# Mutating a minibinder against a Bacillaceae glucosamidase-like domain

A protein surface that mixes nonpolar side chains with acidic, basic and polar ones sets a binder two competing tasks. It must shield the nonpolar groups from water, yet leave each polar or charged group with either a partner or access to solvent. The site considered here has this mixed character and spans both helices and loops. It belongs to a mannosyl-glycoprotein endo-beta-N-acetylglucosamidase-like domain-containing protein from Bacillaceae, and the sequence shown may be only one domain of that protein.

Target sequence: MSNTVKYFQLAQEVSKRIGWLTEVIYTQWQVETAHFTSNNFKKNNNIAGQTWYPGLPLSMRGTARPKSEGGYYIKYADPVQGYVDFILSNPRYSKVKTFKTADEQFKAIADAGWAADPNYADVLISVNNANIKNGLYKKIMQIESNPYKGILKKGSRGVRVKKVQEKIGVKVDGIFGILTEKAVKEFQSKNGLVVDGIVGVKTWSKLFYPSNI

Starting 70-residue minibinder: MEDLLELFARQFPGRPDGERFSFRELAALFKRAPELDSREYAEWLAENGIDPDEVTREEFERFLRYVESR

Predicted starting complex, target first:
Amino acid sequence: MSNTVKYFQLAQEVSKRIGWLTEVIYTQWQVETAHFTSNNFKKNNNIAGQTWYPGLPLSMRGTARPKSEGGYYIKYADPVQGYVDFILSNPRYSKVKTFKTADEQFKAIADAGWAADPNYADVLISVNNANIKNGLYKKIMQIESNPYKGILKKGSRGVRVKKVQEKIGVKVDGIFGILTEKAVKEFQSKNGLVVDGIVGVKTWSKLFYPSNI
Amino acid sequence: MEDLLELFARQFPGRPDGERFSFRELAALFKRAPELDSREYAEWLAENGIDPDEVTREEFERFLRYVESR
């Protein structure tokens, strides 16, 4: 499973805890970590660019922020819990959850002063719009609707076998028999997979998951 | 519309040549240029071994030329 799905699912769990929309949380993480590549994210467990201030312990002062921005990042033991703790301990963000749309929540985060950059809300909106335009959220929903739940092979039965049969175009009887195995081998051959007639994670992903996620 | 190099030059007037840019600063440009994508940019930076929060003017101009040439 890609890091994209992993972090989106973590954002879903955070959404339940703080009341922000999942896409708002995920988009903010994308912007603040340079799509999960930044040294701040890796070195400080800092998933949203949170800035250290003198009211925090010195032990939580992380690496320096860029010279143009000044100051230091907060260093956390856990990036997701650090994000939740930061938000819940700072009353200035309590209003964000009261807005119903992503664009309103982005503006509320910026208005509460998350970043000094006057373009901050616009950057968040722009990245979220790209996520929508590229079908990112639809692709994640597709993956979540078709979870991989273990190997299917000759002798397997049930609803997941029916899903495979529907996708590969054979009789949909929920019985993984010789004809289903043969069709899986044909699918694997056509798609550059190991031709073993067994639906493992790679074959399942090719059958049901979108590319480029 | 202006080409990407002119757009970049206008966005950060008077910025010292040796000063580096953060990912957030440069992502602000992407709203104004539909051909720019922040995920592609982050991937390009990683492929070229460039810290996304310490980008030089020359490095960003190299990205822009990459985008215009593809």

All structures and binding outcomes described here are computed predictions, not experimental measurements. Each variant is made from the best design so far, the incumbent, and is compared with it. Mutations always refer to the binder.

The starting design approaches the target through its second and third helices and neighbouring loops. On helix 2, F23 lies against target V31, A34 and H35, while R24 rests on target V31 and Y120 and forms salt bridges with target E32 and E69. Helix 3 meets target H35 through binder S38, R39 and A42.

## A27P

A27P is predicted to diminish binding sharply. Binder A27 sits in helix 2 and only grazes target V123, but with proline in its place the binder cannot be positioned with confidence. Proline lacks the amide hydrogen needed for helical hydrogen bonding, so it probably distorts the helix that presents F23 and R24.

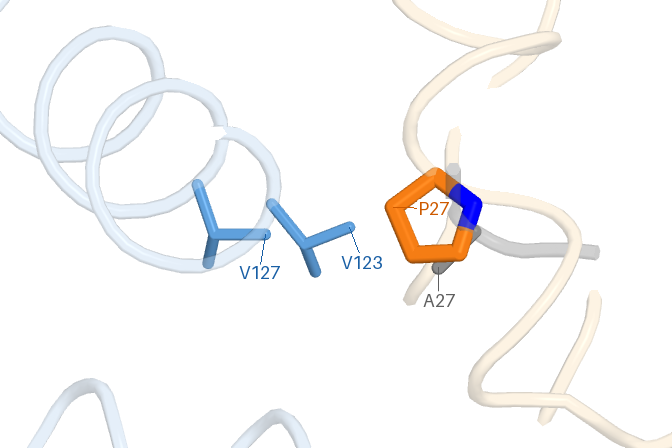
A27P near target V123 and V127, with the old side chain in gray, the new one in orange and target residues in blue. Dashes in these pictures mark polar contacts in a single prediction; the discussion ignores those that don't recur across predictions.

## F23L

The predicted effect of F23L is strongly negative. The original phenylalanine on helix 2 covers target V31, A34 and H35, whereas the leucine variant has no reliable binding orientation. Both side chains are hydrophobic, which suggests that shape matters here. A broad, flat ring may span this patch in a way that a smaller, branched chain cannot.

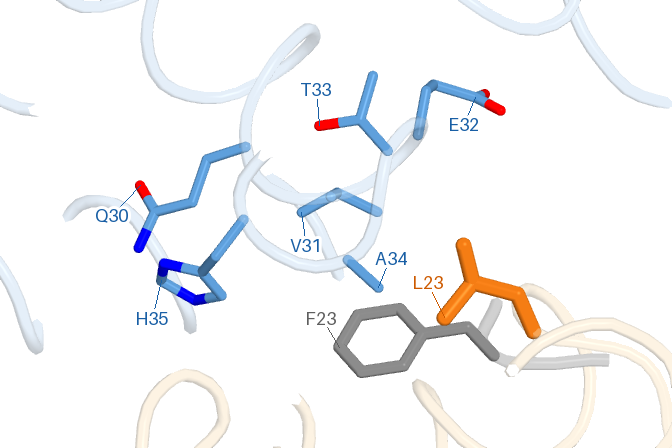
F23L beside the target segment from Q30 to H35.

## R15N

R15N leaves predicted binding essentially unchanged. Binder R15 occupies a loop and just brushes target S68, and the shorter, neutral asparagine makes no persistent contact. Neither the reach nor the charge of this arginine appears to contribute much. The starting design remains the incumbent.

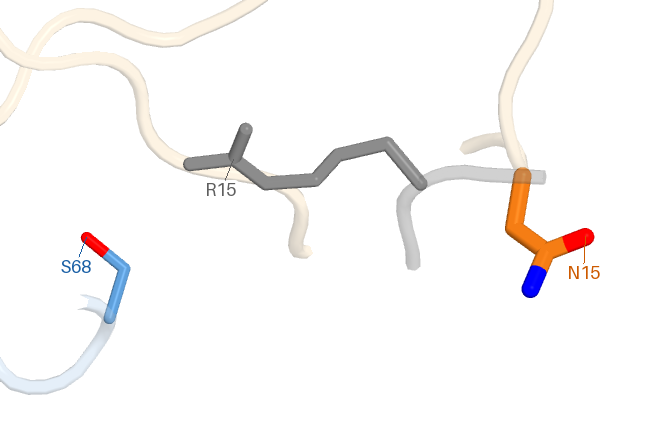
R15N and target S68.

## R20P/E54F

With R20P/E54F, the modelled interface deteriorates severely. Both binder residues lie in loops at the fringe of the site, R20 marginally touching target S68 and E54 marginally touching target P66. Neither replacement holds a contact, and the binder shifts on the target. The loss of such faint contacts hardly explains the result. Proline could restrict the loop preceding helix 2, or phenylalanine could disturb its own loop, but the two effects cannot be separated.

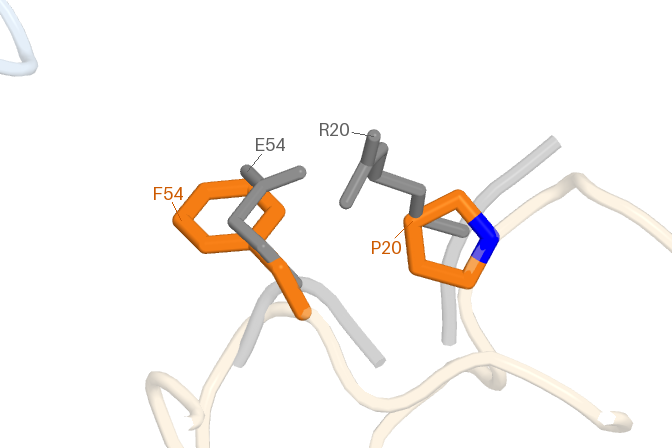
R20P/E54F, with the old binder laid onto the new pose and no target residue near enough to be drawn.

## S38R/R39L

S38R/R39L is expected to diminish binding greatly. In the incumbent, both helix 3 residues engage target H35: binder S38 hydrogen bonds to it, and R39 lies against it and adds a backbone-mediated hydrogen bond. The variant yields no dependable placement. A long arginine may not fit where a compact hydroxyl serves, and leucine may support the histidine less well than arginine does. Either mutation could be responsible.

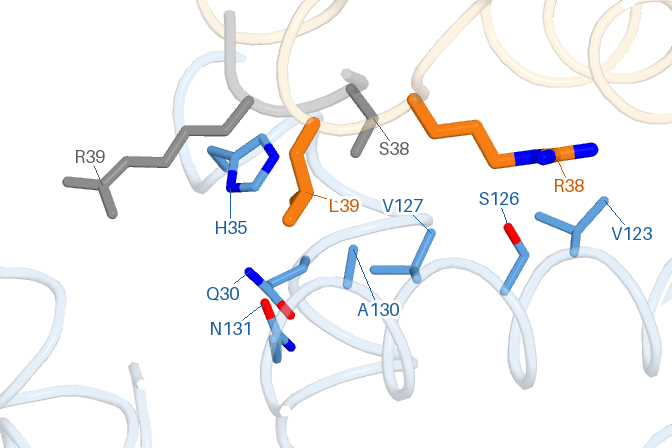
S38R/R39L with nearby target residues including Q30, H35, V123 and V127.

## D51H

For D51H, the predicted effect is again large and negative. Binder D51 reaches from a loop to hydrogen bond with target N39, and the histidine variant fails to settle into a credible complex. A carboxylate is a good acceptor for an asparagine amide. The bulkier, mostly neutral imidazole probably cannot reproduce that geometry, and it may also alter the loop.

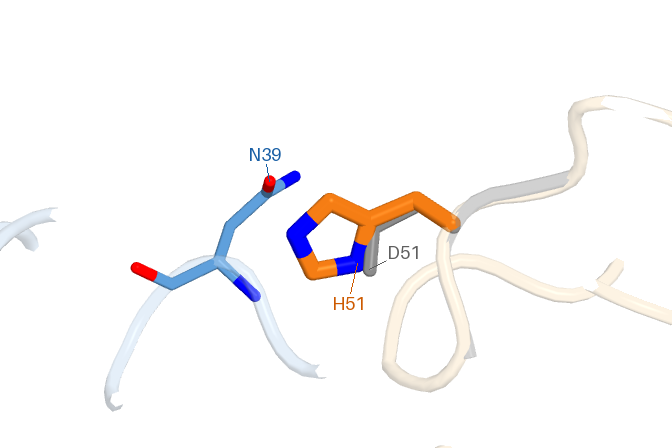
D51H and target N39, with the variant laid onto the earlier design's pose.

## R39S/P52Q

The modelled interface deteriorates markedly with R39S/P52Q. Binder R39 on helix 3 normally leans on target H35, while P52 in the following loop nestles against target A34 and S38. After mutation, the binder's position is uncertain. Serine offers far less surface than arginine, and glutamine exchanges a rigid nonpolar ring for a flexible polar chain. Both changes plausibly loosen the fit, though their shares are unknown.

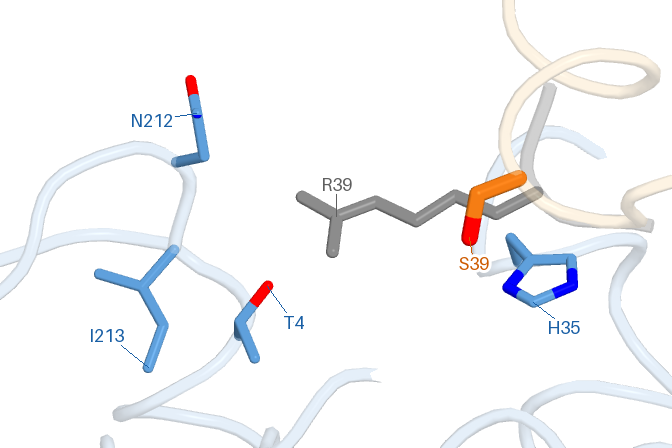
R39S near target residues including H35 and I213, with the variant laid onto the earlier design's pose.

## F23Y

F23Y is predicted to diminish binding. The tyrosine on helix 2 retains the contacts with target V31 and A34, but it now hydrogen bonds to target H35 where phenylalanine simply lay against it. The new bond may not repay the cost of taking a hydroxyl out of water. Tyrosine nevertheless fares less badly than leucine, consistent with a preference for an aromatic ring, ideally one without a polar group.

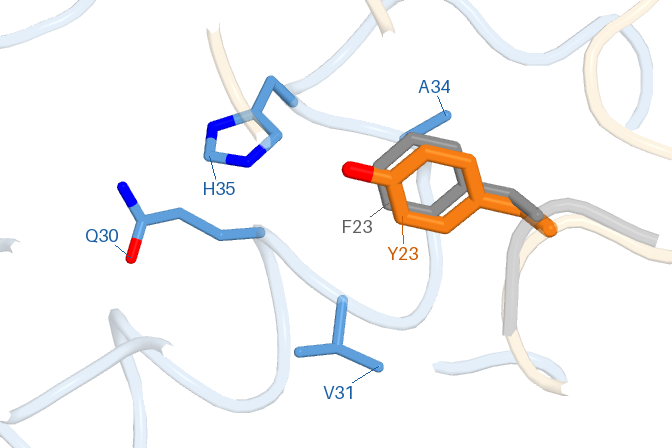
F23Y with target Q30, V31, A34 and H35.

## R15L/P52L

R15L/P52L has a strongly negative predicted effect. These loop mutations replace the arginine that skims target S68 and the proline seated on target A34 and S38, and no trustworthy arrangement of the complex emerges. Because R15N is tolerated, P52L is the likelier cause, although this variant does not isolate it. If so, nonpolar character alone is no substitute for the compact, rigid proline.

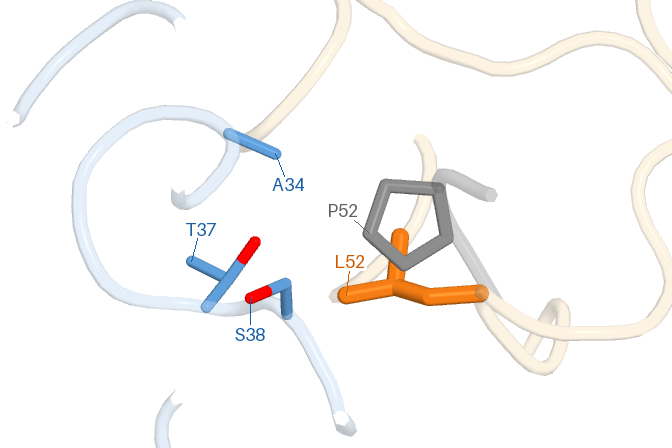
P52L near target A34, T37 and S38, with the variant laid onto the earlier design's pose.

## E25R/A27L

E25R/A27L is predicted to boost binding. Both mutations lie in helix 2. Binder E25 sits close to the similarly charged target E69, and arginine removes that likely repulsion without forming a lasting contact of its own. Where A27 barely reaches target V123, leucine fits against both V123 and target V31, extending the nonpolar contact beside F23.

Elsewhere, binder S22 loses its hydrogen bond to target E69, and binder K31 no longer lies snugly against target D122, although their salt bridge persists. Charge relief, fuller nonpolar coverage or both could outweigh these losses. The pair is carried forward as the new incumbent.

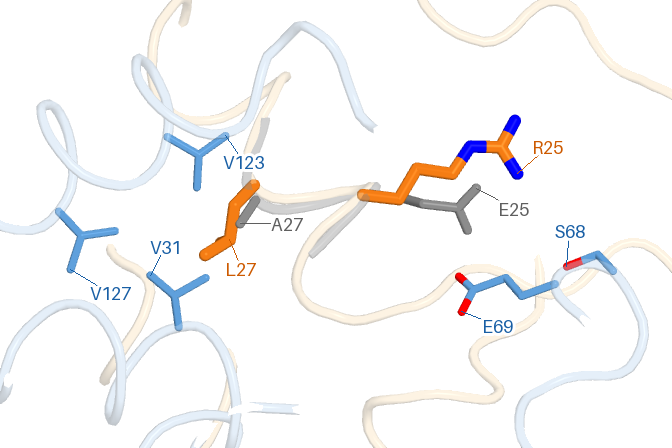
E25R/A27L with target V31, S68, E69, V123 and V127.

## L27Y/E54L

With L27Y/E54L, predicted binding diminishes steeply. The variant replaces the helix 2 leucine that bridges target V31 and V123, together with the loop glutamate at the edge of target P66, and its docking becomes unreliable. Tyrosine may be too large or too polar for the space between the valines. However, both variants that alter E54 fare badly, so a role for that residue cannot be excluded.

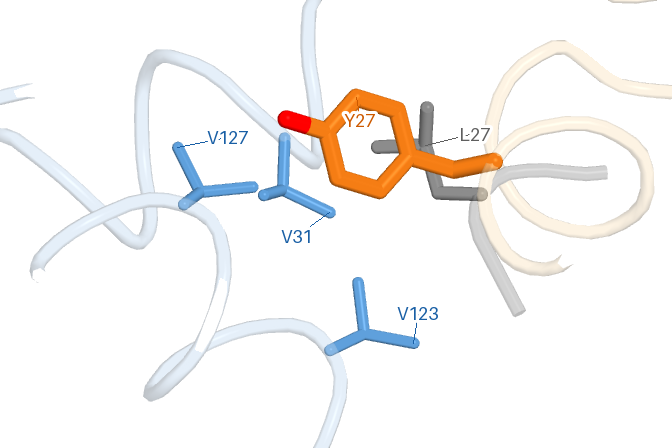
L27Y with target V31, V123 and V127.

## R24Q/R39E

R24Q/R39E causes a major deterioration of the modelled interface. In the incumbent, R24 on helix 2 contacts target V31 and Y120 and pairs with target E32, despite the nearby positive charge of target R65. R39 on helix 3 supports target H35. Without these arginines, no convincing complex forms. Glutamine cannot make the salt bridge, and glutamate both shortens position 39 and reverses its charge. Every variant that alters R39 is predicted to bind poorly, but each also carries another mutation.

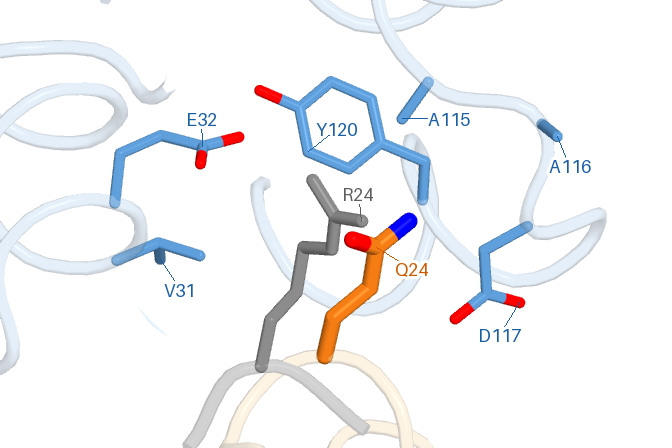
R24Q near target residues including V31, E32 and Y120, with the variant laid onto the earlier design's pose.

## P52W

The predicted effect of P52W is heavily negative. Tryptophan in this loop keeps the proline's contact with target A34 but gives up target S38, and the binder moves. F23 leaves target A34 and H35 for V123, and R24 separates from target V31. New contacts, from binder S22 to target E69 and from binder L27 to target D117, evidently do not compensate. Together with the glutamine and leucine variants, this suggests that the position needs proline's small size, its rigidity or both.

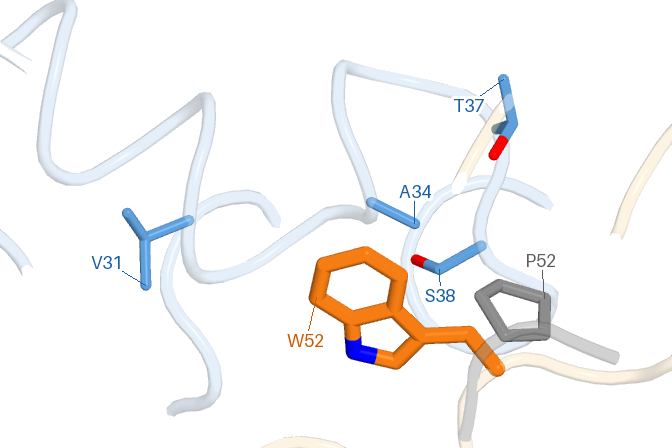
P52W with target V31, A34, T37 and S38.

## A42W

A42W is predicted to diminish binding substantially. The alanine on helix 3 touches only target H35, while tryptophan spreads across target Q30, V31, A34, H35 and V127. The binder shifts as well: F23 trades target A34 and H35 for V123 and V127, and R24 exchanges target V31 for D117. The indole appears to compete for the patch that F23 occupies, illustrating how one side chain can gain contacts at the expense of the whole interface.

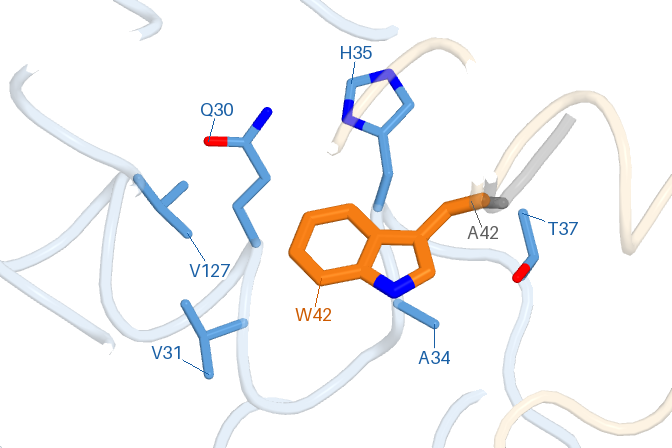
A42W with target Q30, V31, A34, H35, T37 and V127.

## K31V

With K31V, the modelled interface improves. The incumbent's lysine on helix 2 hydrogen bonds to target N119 and forms a salt bridge with target D122. Valine gives up both interactions and instead rests against target D122 and V123, while the hydrogen bond from binder S22 to target E69 returns. An exposed salt bridge often yields little, because water competes for both charges and the flexible lysine must be immobilised. A compact side chain that joins L27 in covering target V123 is plausibly worth more. K31V is carried forward.

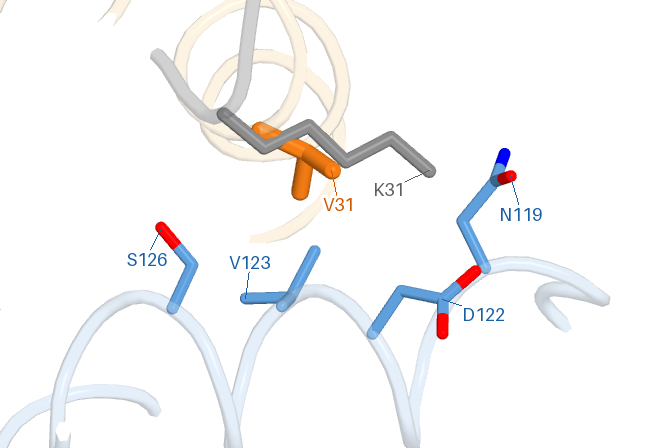
K31V with target N119, D122, V123 and S126.

## The best design

The best design overall is E25R/A27L/K31V, with all its mutations in helix 2. It is predicted to bind far better than the starting design, and its interface is modelled with confidence.

Final sequence: MEDLLELFARQFPGRPDGERFSFRRLLALFVRAPELDSREYAEWLAENGIDPDEVTREEFERFLRYVESR

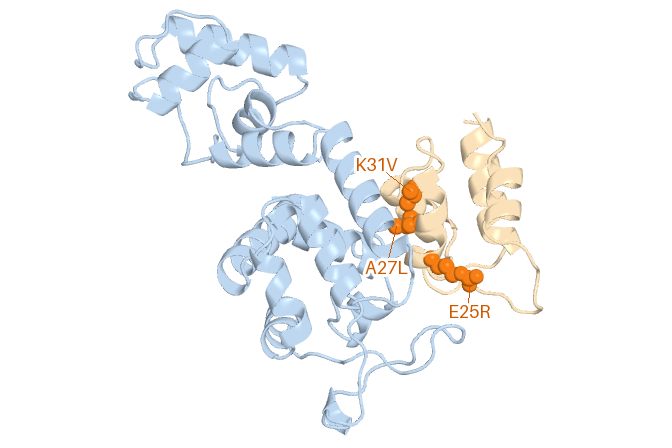
The whole final complex, with the target in pale blue, the binder in pale orange and the side chains that differ from the start as orange spheres.

## What this target wants from a binder

The predictions favor a nonpolar face on helix 2. Phenylalanine at binder position 23 covers target V31, A34 and H35 and is preferred to both leucine and tyrosine. Leucine at 27 and valine at 31 extend that face over target V123. Beside it, the best design keeps R24 paired with target E32 and E69 and has no acid at position 25, although the contributions of positions 24, 25 and 27 are not individually resolved.

Around target H35, the predictions favor a small alanine at binder position 42 and, on the evidence of paired mutations, retaining binder S38 and R39. In the following loop, they favor aspartate at 51 to hydrogen bond with target N39 and proline at 52 to fit against target A34 and S38. Position 15 tolerates asparagine.

The changes to avoid are proline at position 27 within helix 2 and bulky rings at 42 or 52, which displace F23 from its patch in the models. Overall, the predictions favor modest nonpolar additions along helix 2 that leave the fit around target A34 and H35 undisturbed.